# Designing a nanobody against a cupin

The target is a cupin from the Terrabacteria group.

Target sequence: MAHDTSPADRLRSEGLRPTTWGNGPGDVYWAHDHEYDKVIVVERGSIRFGVGREGAPADLAAGDRLELPAGTRHDAVVGSDGVACLEAHLPAGHLAALRILAAGEW

Starting nanobody, numbered sequentially along the chain: QVQLVESGGGLVQAGGSLRLSCAVSGRSVSRFAMGWFRQAPGKEREFVAGISNSGSSIYVADSAKGRFTISRDNAKNSVYLQMDSLKPEDTALYYCAANDLGVPQHYDLEEEYDYWGQGTQVTVSS

Structure prediction before any mutation:
Amino acid sequence: MAHDTSPADRLRSEGLRPTTWGNGPGDVYWAHDHEYDKVIVVERGSIRFGVGREGAPADLAAGDRLELPAGTRHDAVVGSDGVACLEAHLPAGHLAALRILAAGEW
Amino acid sequence: QVQLVESGGGLVQAGGSLRLSCAVSGRSVSRFAMGWFRQAPGKEREFVAGISNSGSSIYVADSAKGRFTISRDNAKNSVYLQMDSLKPEDTALYYCAANDLGVPQHYDLEEEYDYWGQGTQVTVSS
Repeated sequence: MAHDTSPADRLRSEGLRPTTWGNGPGDVYWAHDHEYDKVIVVERGSIRFGVGREGAPADLAAGDRLELPAGTRHDAVVGSDGVACLEAHLPAGHLAALRILAAGEW
Repeated sequence: QVQLVESGGGLVQAGGSLRLSCAVSGRSVSRFAMGWFRQAPGKEREFVAGISNSGSSIYVADSAKGRFTISRDNAKNSVYLQMDSLKPEDTALYYCAANDLGVPQHYDLEEEYDYWGQGTQVTVSS
């Protein structure tokens, strides 16, 4: 019935090395960027990212994926039930574009 | 000019309690995740406890679990470390530290913190 591969195993099958992080309701990550590409997948809870120069909202819940090319400005606020995320880094240039992917789209 | 000033240290007998304060100036404490570290003579500085900028995430080192409690009071622009059941091994210079990204990925790593206080001495006699 529910034999789905875990999000961590799915990331590993793509050749990525995910690490975990999590934080509580309302924790804030202030705007920043980095020189590497970043993939984030929400395992549990929710988190709202503000992405790009305009701070475009990206609301991620369990199973959703965010792909952030190097140099992409982003901030975040953890949702009311907290969040647990998987994160993996790639050398700059491996992600073609900023992408927000819902569960089932990846 | 962000500044952190610890206070509340002193001499206490084993089994006693102390409450350390970290007063933040130059910026609202609500911006920062905050950590407490300590350094005993001849030892490396080690993590004691950390609290997220919202206050909803709290991390405590194994050596302090069940005995020390970190808290924040944004109205007083301060963070506290309540230390109960003190042991001679807790004798150290205690530092507060602030992370300016909002929250660190690893609360126990010194390199995650951007601002540091000068420390307050805690001495626990047997």

All structures and binding outcomes here are computed predictions, not laboratory measurements.

## Step 1: S57N

The starting nanobody is our first template, the best design so far. Its S57, in CDR2, hydrogen-bonds to target D27 and the backbone of G24. Following S57N, the target is predicted to be bound about as well as by the template. The asparagine only grazes target N23, G24 and D27, so the serine's bonds seem dispensable here. The template stays.

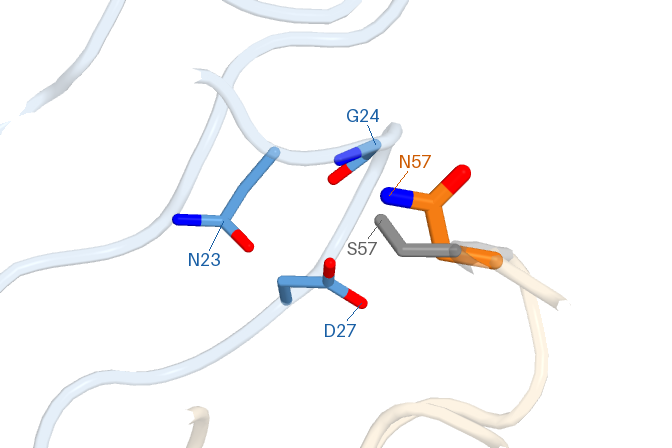
S57N beside target N23, G24 and D27, with the old side chain gray, the new one orange and target residues blue. These views use one predicted model apiece and draw its polar contacts as dashes; the description keeps to bonds found in a majority of the models.

## Step 2: L101P and E110P

In CDR3, L101 forms a backbone-to-backbone hydrogen bond with target W30 and rests against H32, while E110 has no lasting contact. With both prolines present, predicted binding appears diminished, and no reliable pose emerges. Proline lacks a backbone NH and restricts loop shape, so either change could disturb CDR3.

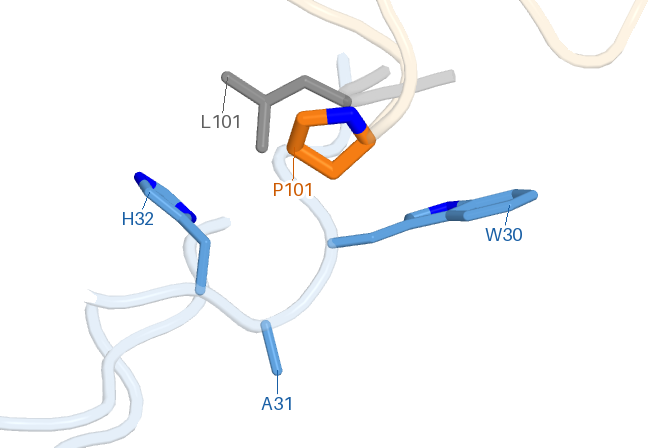
L101P with target W30, A31 and H32.

## Step 3: N53K and S54N

In CDR2, N53 hydrogen-bonds to the backbone of target V28. S54 lies against target D27, bonding to it and to the backbone of P25. Against the template, this variant loses heavily on predicted affinity. Its placement is uncertain. Two larger side chains may disrupt these short-range bonds, but their effects cannot be separated.

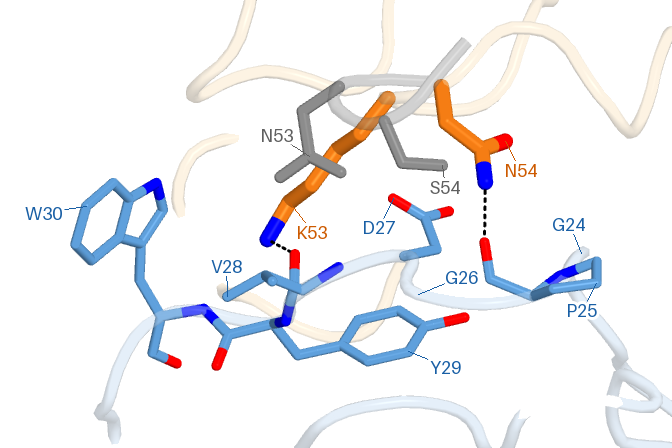
N53K and S54N along target G24 to W30.

## Step 4: S56G and V103I

S56 in CDR2 sits against target G24 and P25, hydrogen-bonding to the P25 backbone and D27. V103 in CDR3 contacts target D27 and Y29. Following these changes, the target is expected to be bound worse than by the template. With no dependable pose, the lost hydroxyl and the added bulk both remain possible causes.

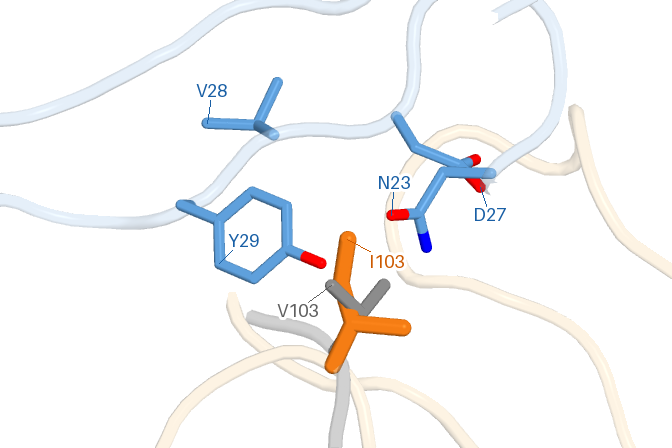
V103I with target N23, D27, V28 and Y29.

## Step 5: N53Y and Y59S

These CDR2 changes replace N53, bonded to the backbone of target V28, and Y59, bonded to that of target G22. In their presence, modelled binding appears weaker, and the pose is unresolved. A ring may crowd position 53, or serine may be too short to reach the target from 59.

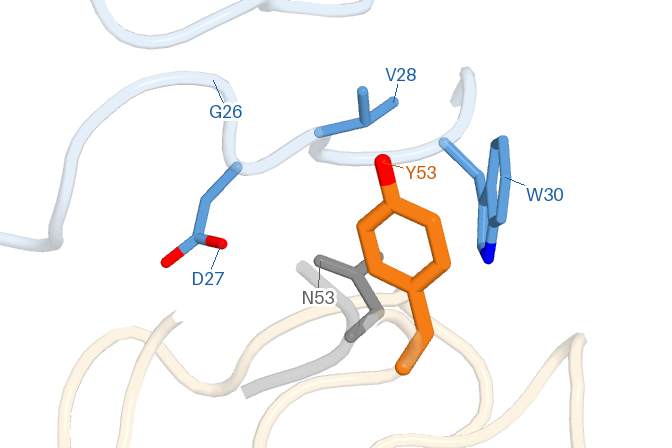
N53Y with target G26, D27, V28 and W30.

## Step 6: S54D and G102E

Binder S54 bonds to target D27 and the P25 backbone, while G102 in CDR3 just brushes target V28 and W30. Against the template, the variant loses on computed affinity. It has no trustworthy pose. Aspartate could be repelled by target D27, and glutamate may not fit where glycine did.

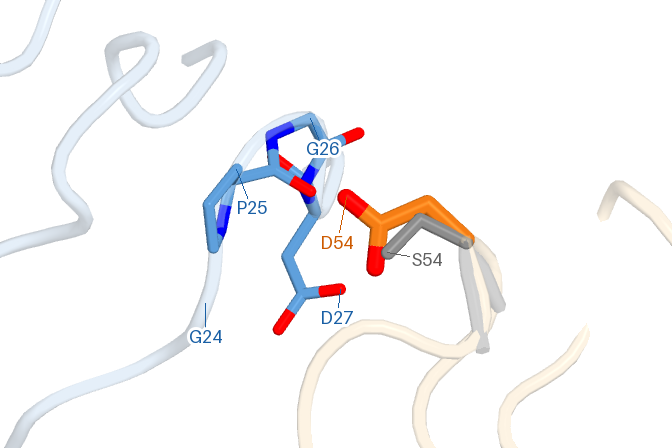
S54D laid onto the template's pose, with target G24, P25, G26 and D27.

## Step 7: R31S and N53D

R31 in CDR1 lies against target W30 and bonds to it through its own backbone. N53 bonds to the target V28 backbone. Following both changes, the target is predicted to be bound less well, with no clear pose. Serine offers the tryptophan less surface, and aspartate brings negative charge near target D27. Either could matter.

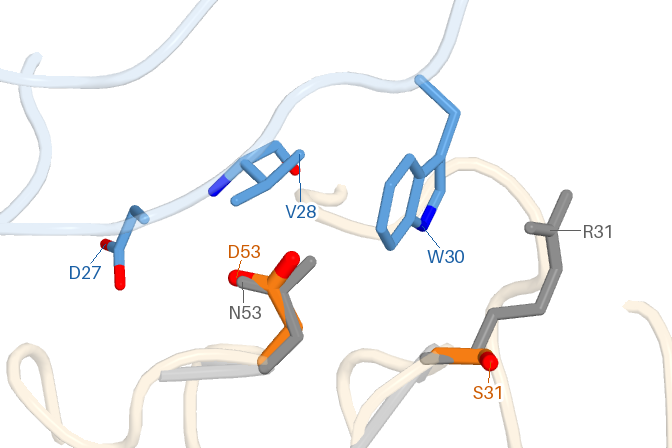
R31S and N53D laid onto the template's pose, with target D27, V28 and W30.

## Step 8: S54K

Here S54, with its bonds to target D27 and the P25 backbone, is changed alone. In the presence of S54K, predicted binding appears enhanced. The lysine gives up those bonds and lies along target G26, D27 and V28. Its long chain probably covers more of this strand, and its positive charge may suit D27, although no salt bridge is seen. This variant becomes the template.

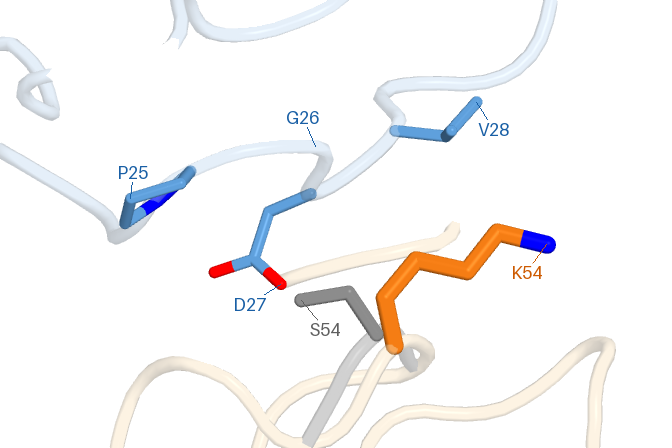
S54K with target P25, G26, D27 and V28.

## Step 9: N53I and S57N

In the new template, N53 still bonds to the target V28 backbone, and S57 bonds to target N23, D27 and the G24 backbone. Against it, the variant loses badly on predicted affinity and cannot be placed reliably. S57N alone made little difference in the starting design, so the isoleucine, the pairing or the present CDR2 context could be responsible.

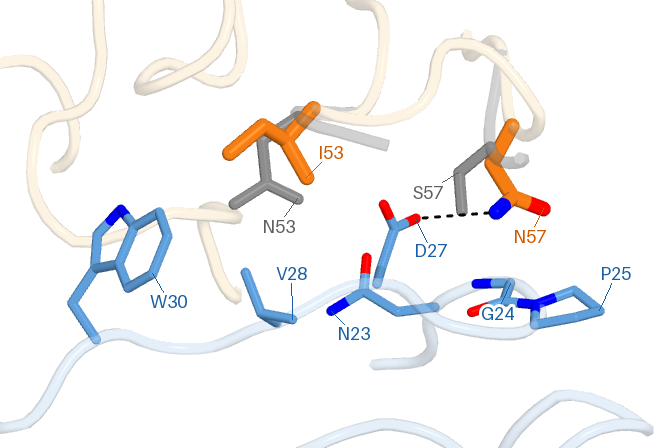
N53I and S57N with target N23, G24, P25, D27, V28 and W30.

## Step 10: L101F and V103E

Binder L101 contacts target W30 and H32, and V103 now rests on target N23, D27 and Y29. Following these changes, the target is expected to be bound far worse. No convincing pose forms. Glutamate puts a negative charge beside target D27, while phenylalanine may be too large for the leucine's place.

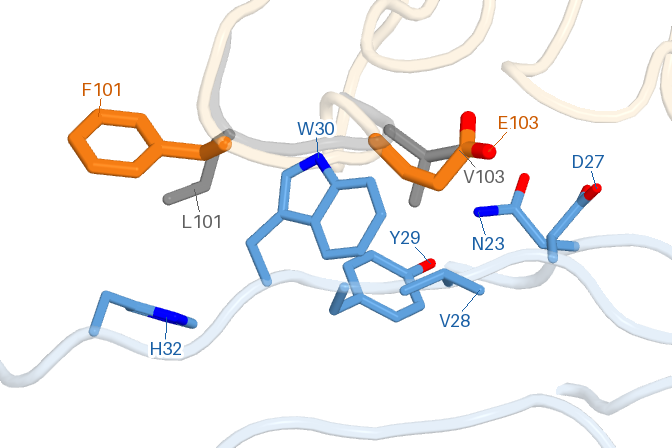
L101F and V103E with target N23, D27, V28, Y29, W30 and H32.

## Step 11: A33G and S52G

A33 in CDR1 has no stable target contact, and S52 in CDR2 hydrogen-bonds to target D27. With both replaced by glycine, computed binding appears stronger. G33 stays clear of the target and G52 only skims D27, but binder K54 gains a backbone hydrogen bond to D27. The extra room or flexibility may let CDR2 settle closer, though neither glycine can be credited alone. Both enter the template.

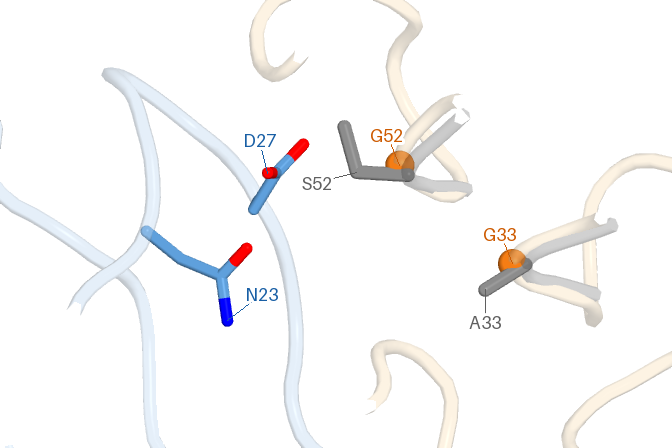
A33G and S52G with target N23 and D27.

## Step 12: N53I

N53, still bonded to the target V28 backbone, now changes alone. Against the template, the N53I variant wins on predicted affinity. I53 lies against target W30, and its backbone bonds to D27. Binder V103 gains a backbone-to-backbone bond with target V28, while K54 leaves V28 and S56 loses bonds to target G24 and D27.

A nonpolar side chain plausibly suits the tryptophan ring. The same change fared badly in step 9, with S57N and without the glycines, so its value seems to depend on its neighbors. It is carried forward.

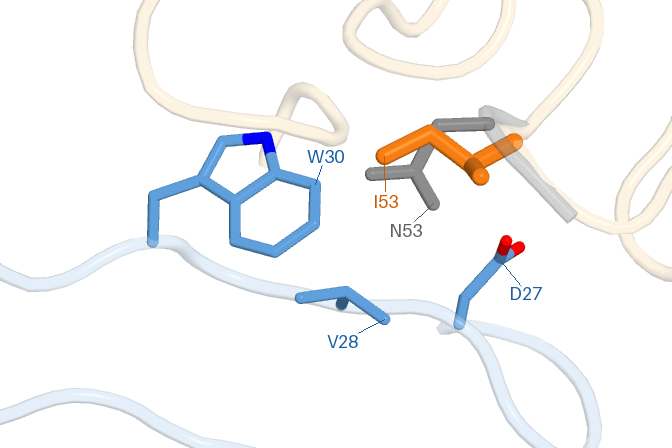
N53I with target D27, V28 and W30.

## Step 13: I53F and Y107F

Binder I53 contacts target W30 and D27, while Y107 in CDR3 touches and hydrogen-bonds to target N23. Following both changes, the target is predicted to be bound far worse, and the pose is uncertain. A ring may overfill position 53, and phenylalanine at 107 lacks the tyrosine's hydroxyl. The pair cannot tell us which matters.

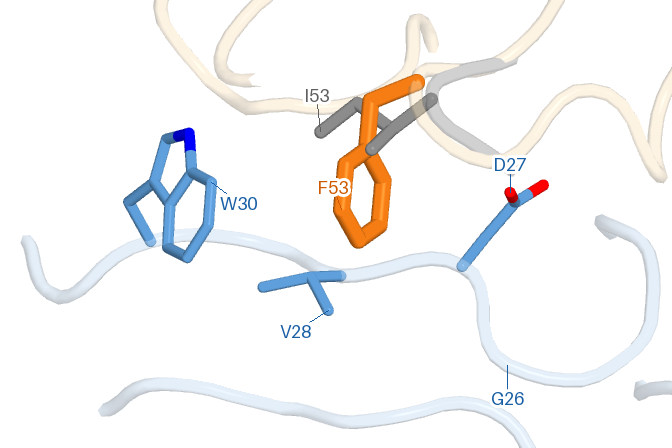
I53F with target G26, D27, V28 and W30.

## Step 14: G102S

Binder G102 makes only glancing contact with target V28 and W30. In the presence of G102S, modelled binding appears sharply diminished, with no reliable pose. G102 lies between L101 and V103, both bonded to the target backbone, so it may occupy a tight space or need a conformation that favors glycine. That would also fit step 6.

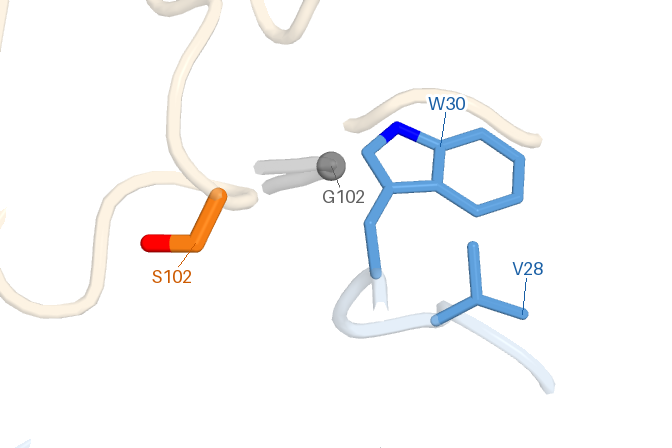
G102S with target V28 and W30.

## Step 15: S57N and I58T

Binder S57 bonds to target N23, D27 and the G24 backbone, and its neighbor I58 has no persistent contact. Against the template, this variant wins on computed affinity. N57 rests on target G24 and bonds to D27 and the backbones of G24 and P25, while T58 stays off the target. Binder Y59 gains bonds to target N23 and the G24 backbone, and H106 gains one to the target T20 backbone. Binder S56 loses its hold on target G24 and P25.

The asparagine's amide seems to suit this loop's exposed backbone. It did not help in steps 1 or 9, so the remodelled CDR2, T58 or both may be needed. The pair joins the template.

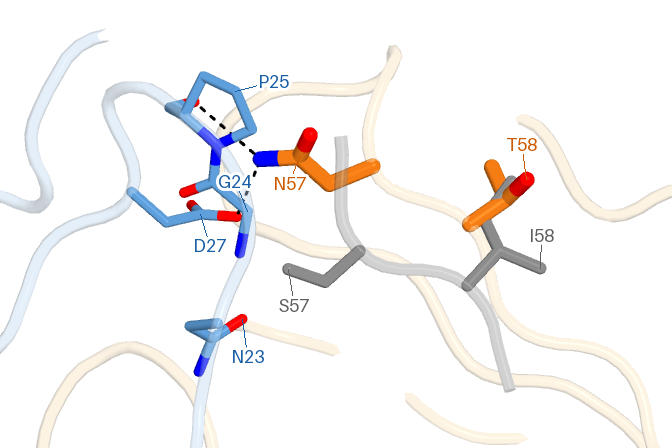
S57N and I58T with target N23, G24, P25 and D27.

## Step 16: Y59L

Binder Y59 hydrogen-bonds to target N23 and the G24 backbone. Following Y59L, the target is expected to be bound far worse than by the template. Leucine makes no lasting contact, and binder N57 loses its bond to the target P25 backbone. Tyrosine's reach and hydroxyl probably both count, consistent with Y59S in step 5. The template stays.

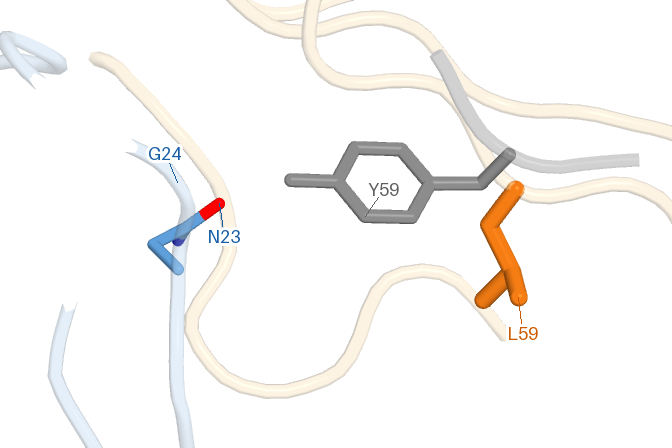
Y59L with target N23 and G24.

## What this target wants

The best design comes from step 15 and carries A33G, S52G, N53I, S54K, S57N and I58T. It is predicted to bind far better than the starting nanobody, with a confidently modelled interface.

Final sequence: QVQLVESGGGLVQAGGSLRLSCAVSGRSVSRFGMGWFRQAPGKEREFVAGIGIKGSNTYVADSAKGRFTISRDNAKNSVYLQMDSLKPEDTALYYCAANDLGVPQHYDLEEEYDYWGQGTQVTVSS

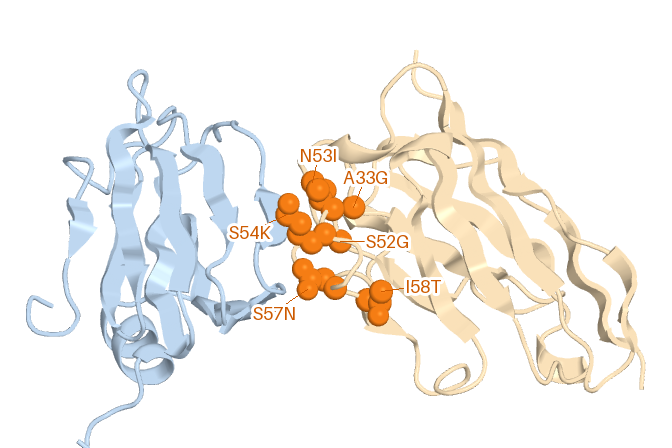
The final complex, with the target pale blue, the binder pale orange and side chains that differ from the start as orange spheres.

The predictions favor a binder that follows the target from T20 to H32, often bonding to its backbone. In CDR2, they favor isoleucine at 53 against target W30, lysine at 54 along target G26 and D27, and asparagine at 57 and tyrosine at 59 bonding around target N23 to P25. I53 and N57 helped only once glycines were present at 33 and 52, and N57 came with T58.

In CDR3, they favor glycine at 102, between L101 and V103, whose backbones pair with target W30 and V28. The model also has binder R31 on target W30, P104 and Y107 bonded to target N23, Q105 against target W21 and Y29 and bonded to E87, and H106 against target W21. Apart from G102, none of these was changed alone.

The clearest things to avoid are a side chain at 102 and the loss of tyrosine at 59. Acidic residues near target D27, aromatic rings at 53 and the CDR3 prolines of step 2 also look unfavorable, though that evidence comes only from paired changes.